Our target is an NADH:ubiquinone oxidoreductase intermediate-associated protein 30 domain-containing protein from Piscirickettsiaceae. The site we are looking at is mostly loops, rich in aromatic side chains, with a little helix alongside.

Here is the target sequence: MSHELHELYNQDFNKPAQWRFVSDGVMGGQSQGKVTLAERNESGCSCLEGQVSLANNGGFIQMQLDLQAFNDGEVYNAQGFDGLYLEVLGNSQEYSVHLRTTQLWLPWQSFRQSFKVTPQWQRIYLPFTDFESYKTFAKLDVHKLKRLGLLAIGREFEADVCVRSLGFYKNKTISV

And here is our starting binder, an antibody Fv: VH: QVQLVQSGAEVKKPGESVKVSCKASGYTFTSYFMHWVRQAPGQGLEWMGWIIPGNGDTQYNEKFKGRVTITADKSTSTAYMELSSLRSEDTAVYYCARQKYNDTYWGQGTTVTVSS VL: DIQMTQSPSSLSASVGDRVTITCKASQNIDKYLAWYQQKPGKAPKLLISSASILASGVPSRFSGSGSGTDFTLTISSLQPEDFATYFCQQSYTETYTFGQGTKVEIK

Computed backbone of the complex, before any changes:
Amino acid sequence: MSHELHELYNQDFNKPAQWRFVSDGVMGGQSQGKVTLAERNESGCSCLEGQVSLANNGGFIQMQLDLQAFNDGEVYNAQGFDGLYLEVLGNSQEYSVHLRTTQLWLPWQSFRQSFKVTPQWQRIYLPFTDFESYKTFAKLDVHKLKRLGLLAIGREFEADVCVRSLGFYKNKTISV
Amino acid sequence: QVQLVQSGAEVKKPGESVKVSCKASGYTFTSYFMHWVRQAPGQGLEWMGWIIPGNGDTQYNEKFKGRVTITADKSTSTAYMELSSLRSEDTAVYYCARQKYNDTYWGQGTTVTVSS
Amino acid sequence: DIQMTQSPSSLSASVGDRVTITCKASQNIDKYLAWYQQKPGKAPKLLISSASILASGVPSRFSGSGSGTDFTLTISSLQPEDFATYFCQQSYTETYTFGQGTKVEIK
């Protein structure tokens, strides 16, 4: 199956916004980490690194990207795309992408989808239909995107995951 | 018009359980948070937890985790809070409150008295 | 948990006075703070949401300000019906917390 890609972010060529580190320290947690600029397997990337701790009702670290920076500060309308893609590499652990939209009133609500990484660069595809609502009855509205977070969450483990590019994709239908 | 009508006063003994109801009308019951908040005599407000009735998601104050259960019945538009293993310090007025974005509407309160 | 500390715990003021109540969060809660008014024997009533947004039907003498950790509720000219206890409350995390309350008494 082939995909038509719309690149938003590429570490080496197109980064109108920067990743921002956030931890559960904002809620009293003890997870430690950082976002670093790095080169991995000959590609420039941004890496989320650290140690997730469940202490003090915590349990995450993340790096966040403001999607509004790609639309002059306004919400991003992803109508017409089938999902997100990311090019990722890491320590063979499971991570999560969280989307926030204007539908969400509270900072702890999200739409989320998990994925696994390998030590080699891979493009992963995250269909919009596979995002699950967290602490909201709203369903993901792709017309209203505000922010993307990449999270190490939900258990104690060492986080090491890098992103070199991301954007949206369409599935192509191939006729015989 | 939003209304939250809570069940009547309860008198309980230590070790028993209490289940307080909160019947909602005048809005879409399934879509918004329903909170439970208590207030001991002469004391401040203490948040106990919330539920999203449409999907059953909950969150609890860690102080009450293991003793409190918050549920909702969509067919009757009624939320419930059950507190088990009651102690004298659980004597309080118990409120339900619906949160719709920035707007919060409170029930009338239910007095629960725990005495030996 | 995020602790919310109100000051003062109580105060006495005269009709017409400007009254200021503060609320301090133990960590940054951005703008996710509400103020409630509670009269004796009654349920609390929302006054202000998102630190500064006045709720529907609340008189304009009430105002809120602040962000981050320090927040203020102001009553510009105290009226007899403002005799009540006032609470702040954070919604920055999934686990809500209230301040301990400030009792406003009329001299």

HC and LC mark the antibody's heavy and light chains, each numbered sequentially, and residues without a chain label belong to the target. Every structure and every judgment about binding here comes from computation rather than experiment.

One target loop presents Trp105, Leu106, Pro107 and Trp108, and another presents Lys135, Thr136 and Phe137. The helix supplies Val26 and Met27. At the start, both antibody chains gather around Trp108.

## Design 1: LC Tyr32Pro

We begin in CDR-L1, where LC Tyr32 rests against Pro107. With proline there, the antibody is predicted to bind more weakly, so we keep the starting design. No reliable pose emerges, but proline removes a broad aromatic face and constrains the backbone, and either could be costly.

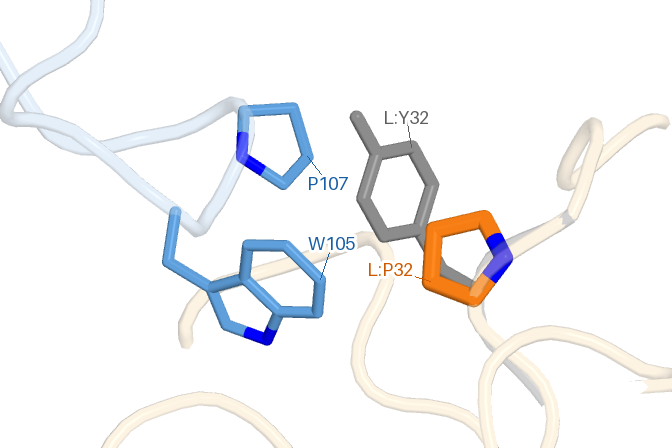
LC Tyr32Pro is overlaid on the earlier pose, with the old side chain gray, the new one orange, and target residues Trp105 and Pro107 blue. Throughout, dashed lines are the polar contacts of just the one model drawn; the text goes by what most predictions agree on, which may be fewer bonds.

## Design 2: HC Phe33Tyr + LC Tyr32Ile

Now we add a hydroxyl to HC Phe33, which touches Leu106 and Trp108, and exchange the LC tyrosine beside Pro107 for isoleucine. The pair is predicted to bind more weakly and is dropped. Its contacts are uncertain. The hydroxyl may sit poorly among nonpolar neighbors, or isoleucine may cover Pro107 less well than a ring.

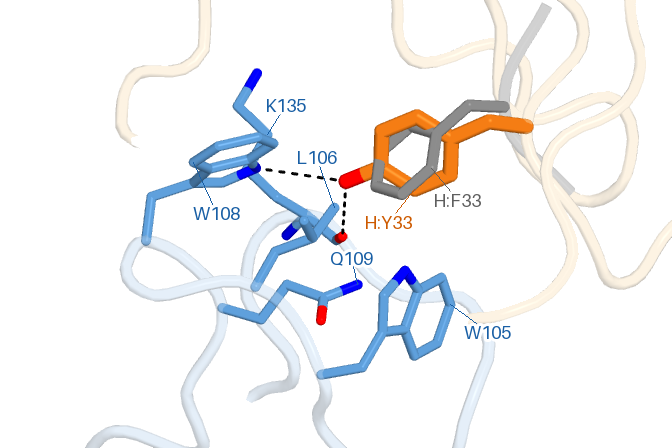
HC Phe33Tyr is shown with target residues Trp105, Leu106, Trp108, Gln109 and Lys135.

## Design 3: LC Tyr32Leu

What about leucine alone in place of the tyrosine on Pro107? This design is also predicted to bind more weakly than the start, and we have no trustworthy pose. Since leucine is hydrophobic, greasiness alone seems insufficient. Aromatic rings stack well against proline, and that may be what is missing.

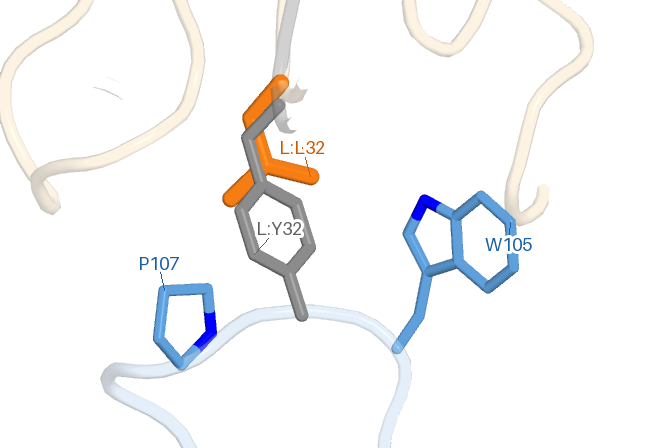
LC Tyr32Leu appears beside target residues Trp105 and Pro107.

## Design 4: LC Tyr96His

Moving to CDR-L3, we put histidine in place of LC Tyr96, which lies against Trp108. The result is predicted to bind more weakly, and the start stays ahead. We cannot place the new ring with confidence, but being smaller and more polar, it may be a poorer partner for tryptophan.

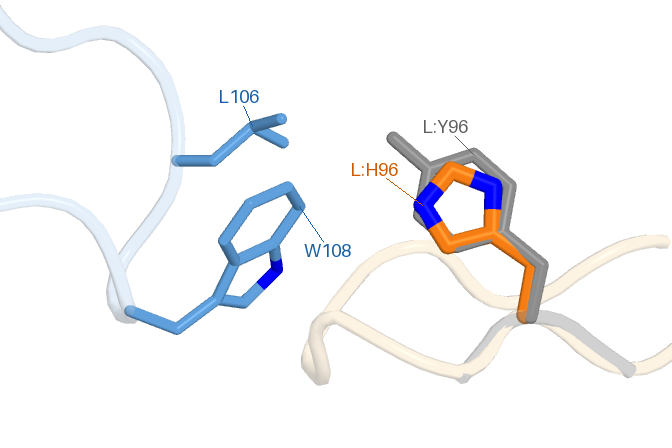
LC Tyr96His is overlaid on the earlier pose near target residues Leu106 and Trp108.

## Design 5: HC Phe33Tyr + LC Gln27Val

HC Phe33, next to Leu106 and Trp108, again becomes tyrosine. Meanwhile valine replaces LC Gln27, which touches Met27 and hydrogen-bonds to the Val26 backbone. Relative to the start, this combination is predicted to bind more weakly, and its pose is unresolved. Valine's side chain cannot make that hydrogen bond, although the added hydroxyl could equally be responsible.

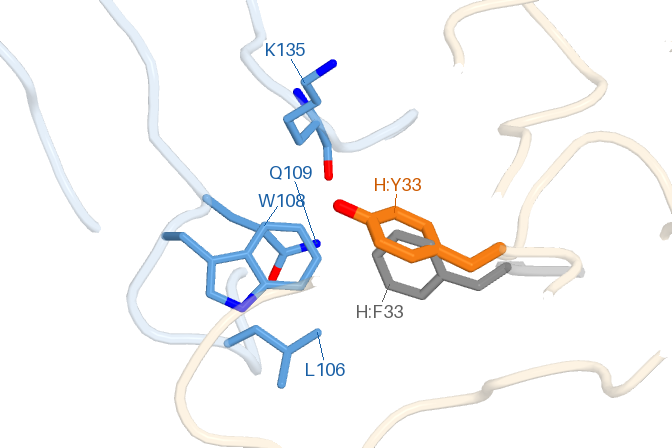
HC Phe33Tyr is overlaid on the earlier pose among target residues Leu106, Trp108, Gln109 and Lys135.

## Design 6: LC Thr93Asp + LC Tyr96Glu

Here two neighbors of Trp108 become acidic: LC Thr93, which makes a backbone hydrogen bond to it, and LC Tyr96, which presses against it. The antibody is predicted to bind more weakly, leaving the start as the best design so far. Without a dependable pose, we can only suspect that losing a ring and crowding two negative charges into a largely nonpolar spot is unfavorable.

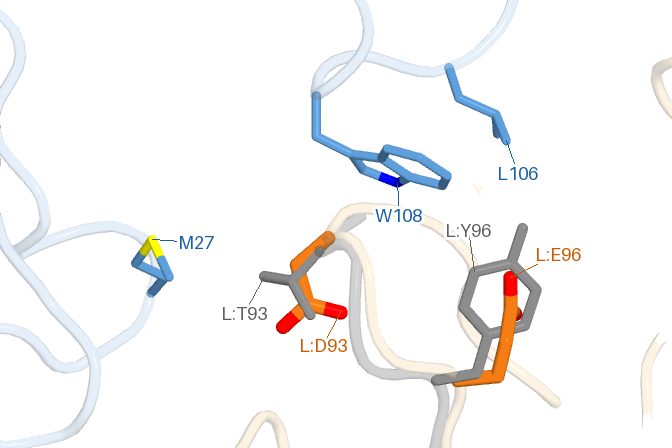
LC Thr93Asp + LC Tyr96Glu is shown with target residues Met27, Leu106 and Trp108.

## Design 7: HC Tyr101Glu

In CDR-H3, HC Tyr101 leans on Trp105 and makes a backbone hydrogen bond to it. Change it to glutamate, and the antibody is predicted to bind far more tightly. This becomes the best design so far.

The glutamate still touches Trp105, although the hydrogen bond is gone. Elsewhere, HC Phe33, HC Ile52 and HC Lys100 all gain contact with Phe137. Perhaps removing the bulky ring lets the heavy chain settle against that second loop, so the benefit may arise away from the mutation itself.

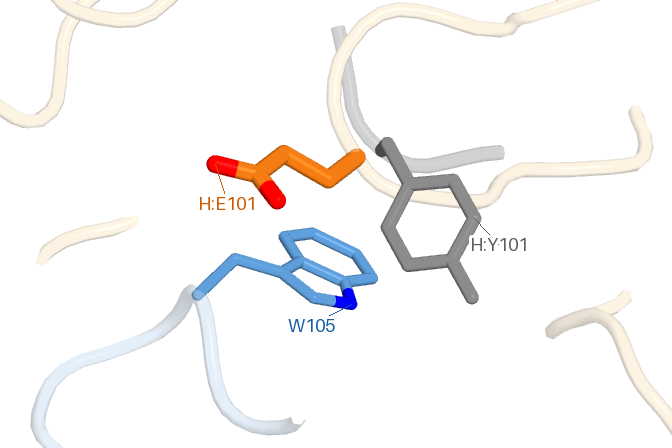
HC Tyr101Glu appears next to target residue Trp105.

## Design 8: LC Ser91Gln + LC Thr93Ser

Carrying HC Glu101 forward, we lengthen LC Ser91 and trim LC Thr93, both of which make backbone hydrogen bonds to Trp108. Predicted binding is about the same, and neither mutation is kept. Both bonds survive, plausibly because they do not rely on the side chains. LC Gln27 gains contact with Met27, while HC Asp57 loses its packing against Lys135.

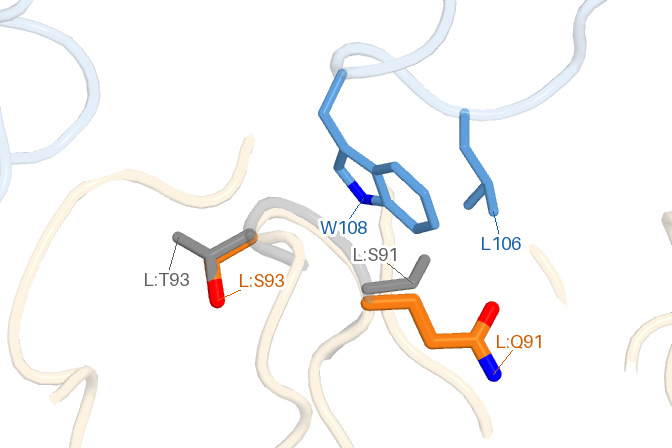
LC Ser91Gln + LC Thr93Ser is shown with target residues Leu106 and Trp108.

## Design 9: LC Tyr32Lys

In the best design so far, LC Tyr32 touches both Leu106 and Pro107. The lysine version is predicted to bind far more weakly and is set aside. There is no convincing pose, but a flexible, charged side chain seems a poor cover for this nonpolar patch. Like proline, isoleucine and leucine, it lacks an aromatic face.

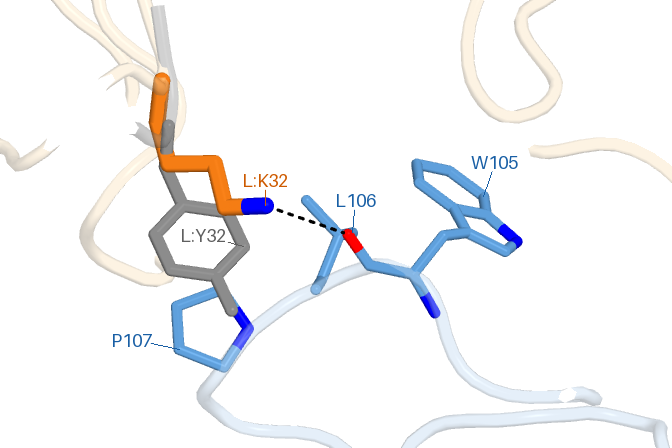
LC Tyr32Lys appears with target residues Trp105, Leu106 and Pro107.

## Design 10: HC Ser31Leu + HC Asn55Phe

At the rim, HC Ser31 just grazes Phe137 and HC Asn55 just grazes Thr136. Both now become larger and hydrophobic. This design is predicted to bind far more weakly, so we leave it behind. Its geometry is too uncertain to explain why. The extra bulk may not fit, or the antibody loops may change shape.

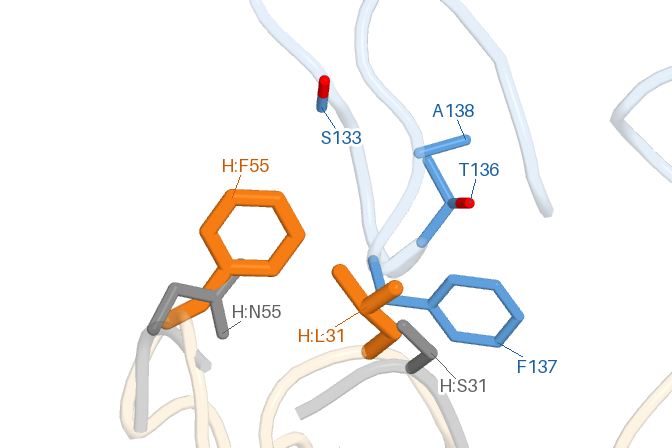
HC Ser31Leu + HC Asn55Phe is overlaid on the earlier pose near target residues Ser133, Thr136, Phe137 and Ala138.

## Design 11: HC Ile52Gln

HC Ile52, in CDR-H2, lies across Lys135, Thr136 and Phe137. With glutamine, the antibody is predicted to bind more weakly, and isoleucine stays.

Glutamine reaches Lys135 and Phe137 but misses Thr136. HC Phe33 also loses Leu106, and HC Lys100 loses Phe137. In return, HC Asp57 trades its packing against Lys135 for a salt bridge, and LC Thr93 meets Met27. Apparently those gains do not repay the lost packing.

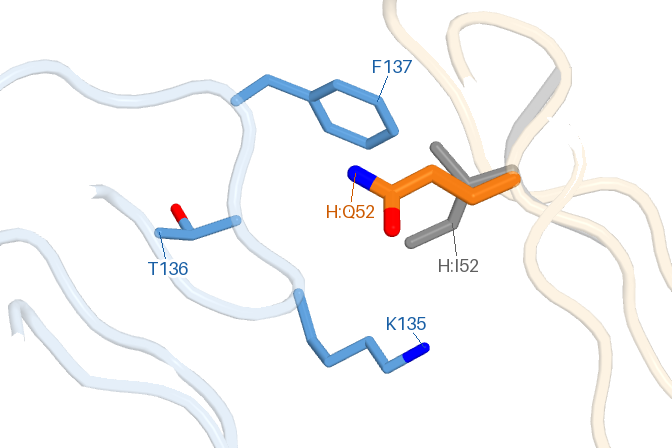
HC Ile52Gln is shown with target residues Lys135, Thr136 and Phe137, the old binder overlaid on the new pose.

## Design 12: LC Tyr92Phe

Back in CDR-L3, we remove the hydroxyl from LC Tyr92, which at this stage rests on Pro107. The design is predicted to bind more tightly, and the mutation joins HC Tyr101Glu in the best design so far. Phenylalanine touches the same proline, so the contacts do not explain the gain. Possibly the hydroxyl was shedding water without finding a good partner.

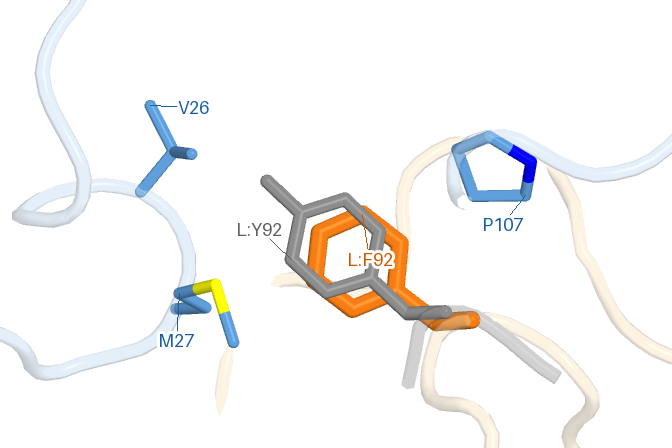
LC Tyr92Phe appears with target residues Val26, Met27 and Pro107.

## Design 13: LC Glu94Asp + LC Tyr96Gly

Next we shorten LC Glu94, which touches Trp108 and hydrogen-bonds to Tyr134, and remove the LC Tyr96 side chain from beside Trp108. This version is predicted to bind far more weakly and is discarded. No firm pose is available. Losing the ring is a plausible cause, given the other replacements of LC Tyr96, but we cannot separate it from the shorter acid.

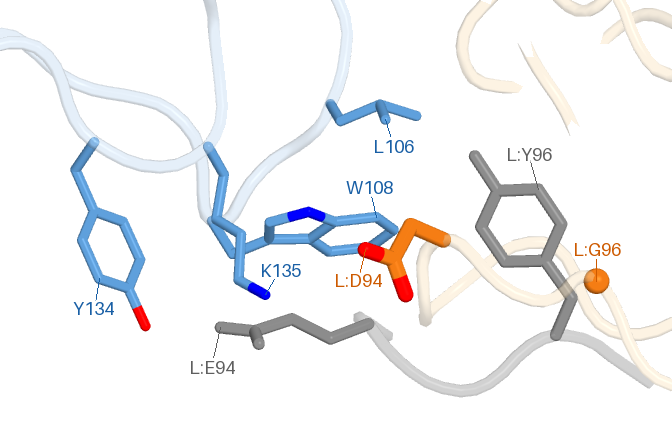
LC Glu94Asp + LC Tyr96Gly is shown with target residues Leu106, Trp108, Tyr134 and Lys135.

## Design 14: HC Thr30Asn + LC Glu94Pro

Asparagine replaces HC Thr30, which only brushes Phe137, and proline replaces LC Glu94, the partner of Trp108 and Tyr134. Together they give an antibody predicted to bind more tightly, and we keep both.

The asparagine remains marginal to the interface. Proline stays against Trp108 but gives up the Tyr134 hydrogen bond, and HC Asp57 loses its packing against Lys135. Proline may stiffen CDR-L3 in a useful shape, though the contacts show no obvious gain and neither mutation is tested alone.

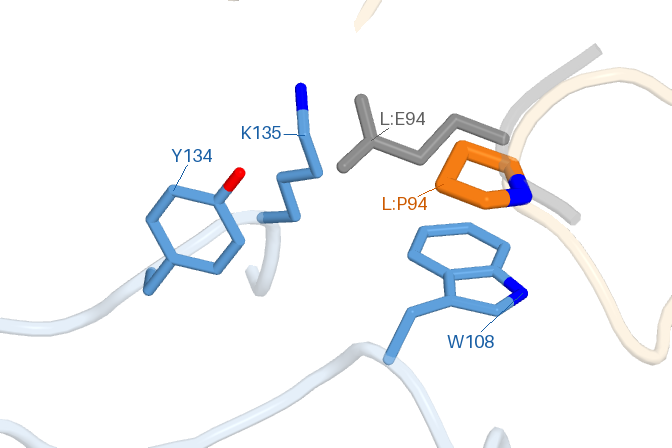
LC Glu94Pro appears with target residues Trp108, Tyr134 and Lys135.

## What the target wants

The best design overall carries HC Thr30Asn + HC Tyr101Glu + LC Tyr92Phe + LC Glu94Pro. It is predicted to bind far more tightly than the start, with moderate confidence in the modelled interface.

Here is its sequence: VH: QVQLVQSGAEVKKPGESVKVSCKASGYTFNSYFMHWVRQAPGQGLEWMGWIIPGNGDTQYNEKFKGRVTITADKSTSTAYMELSSLRSEDTAVYYCARQKENDTYWGQGTTVTVSS VL: DIQMTQSPSSLSASVGDRVTITCKASQNIDKYLAWYQQKPGKAPKLLISSASILASGVPSRFSGSGSGTDFTLTISSLQPEDFATYFCQQSFTPTYTFGQGTKVEIK

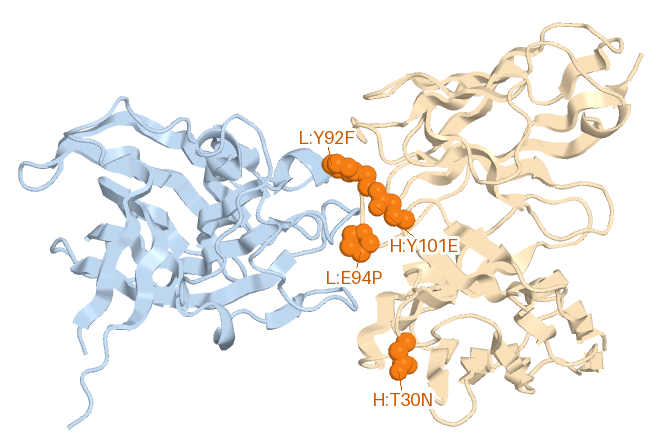
The whole final complex shows the target in pale blue, the binder in pale orange, and the mutated side chains as orange spheres.

The predictions favor surrounding Trp108 with rings: HC Phe33, HC Trp50, LC Tyr96 and LC Pro94. LC positions 91 and 93 add backbone hydrogen bonds and tolerate the neutral, polar replacements tried. Against Pro107, the preference is for aromatic faces, tyrosine at LC 32 and phenylalanine at LC 92.

On the heavy chain, they favor hydrophobic HC Ile52 across Lys135 to Phe137, and glutamate over tyrosine at HC 101 beside Trp105, the largest predicted gain. HC Lys100 spans Trp105 and Phe137, while HC Gln59 and LC Gln27 hydrogen-bond to Lys135 and the Val26 backbone, respectively.

They discourage replacing LC Tyr32 or LC Tyr96, or making HC 52 polar. With less certainty, because these mutations come in pairs, they also disfavor a hydroxyl on HC Phe33, valine at LC 27, acids at LC 93 and 96, and bulky hydrophobic residues at HC 31 and 55.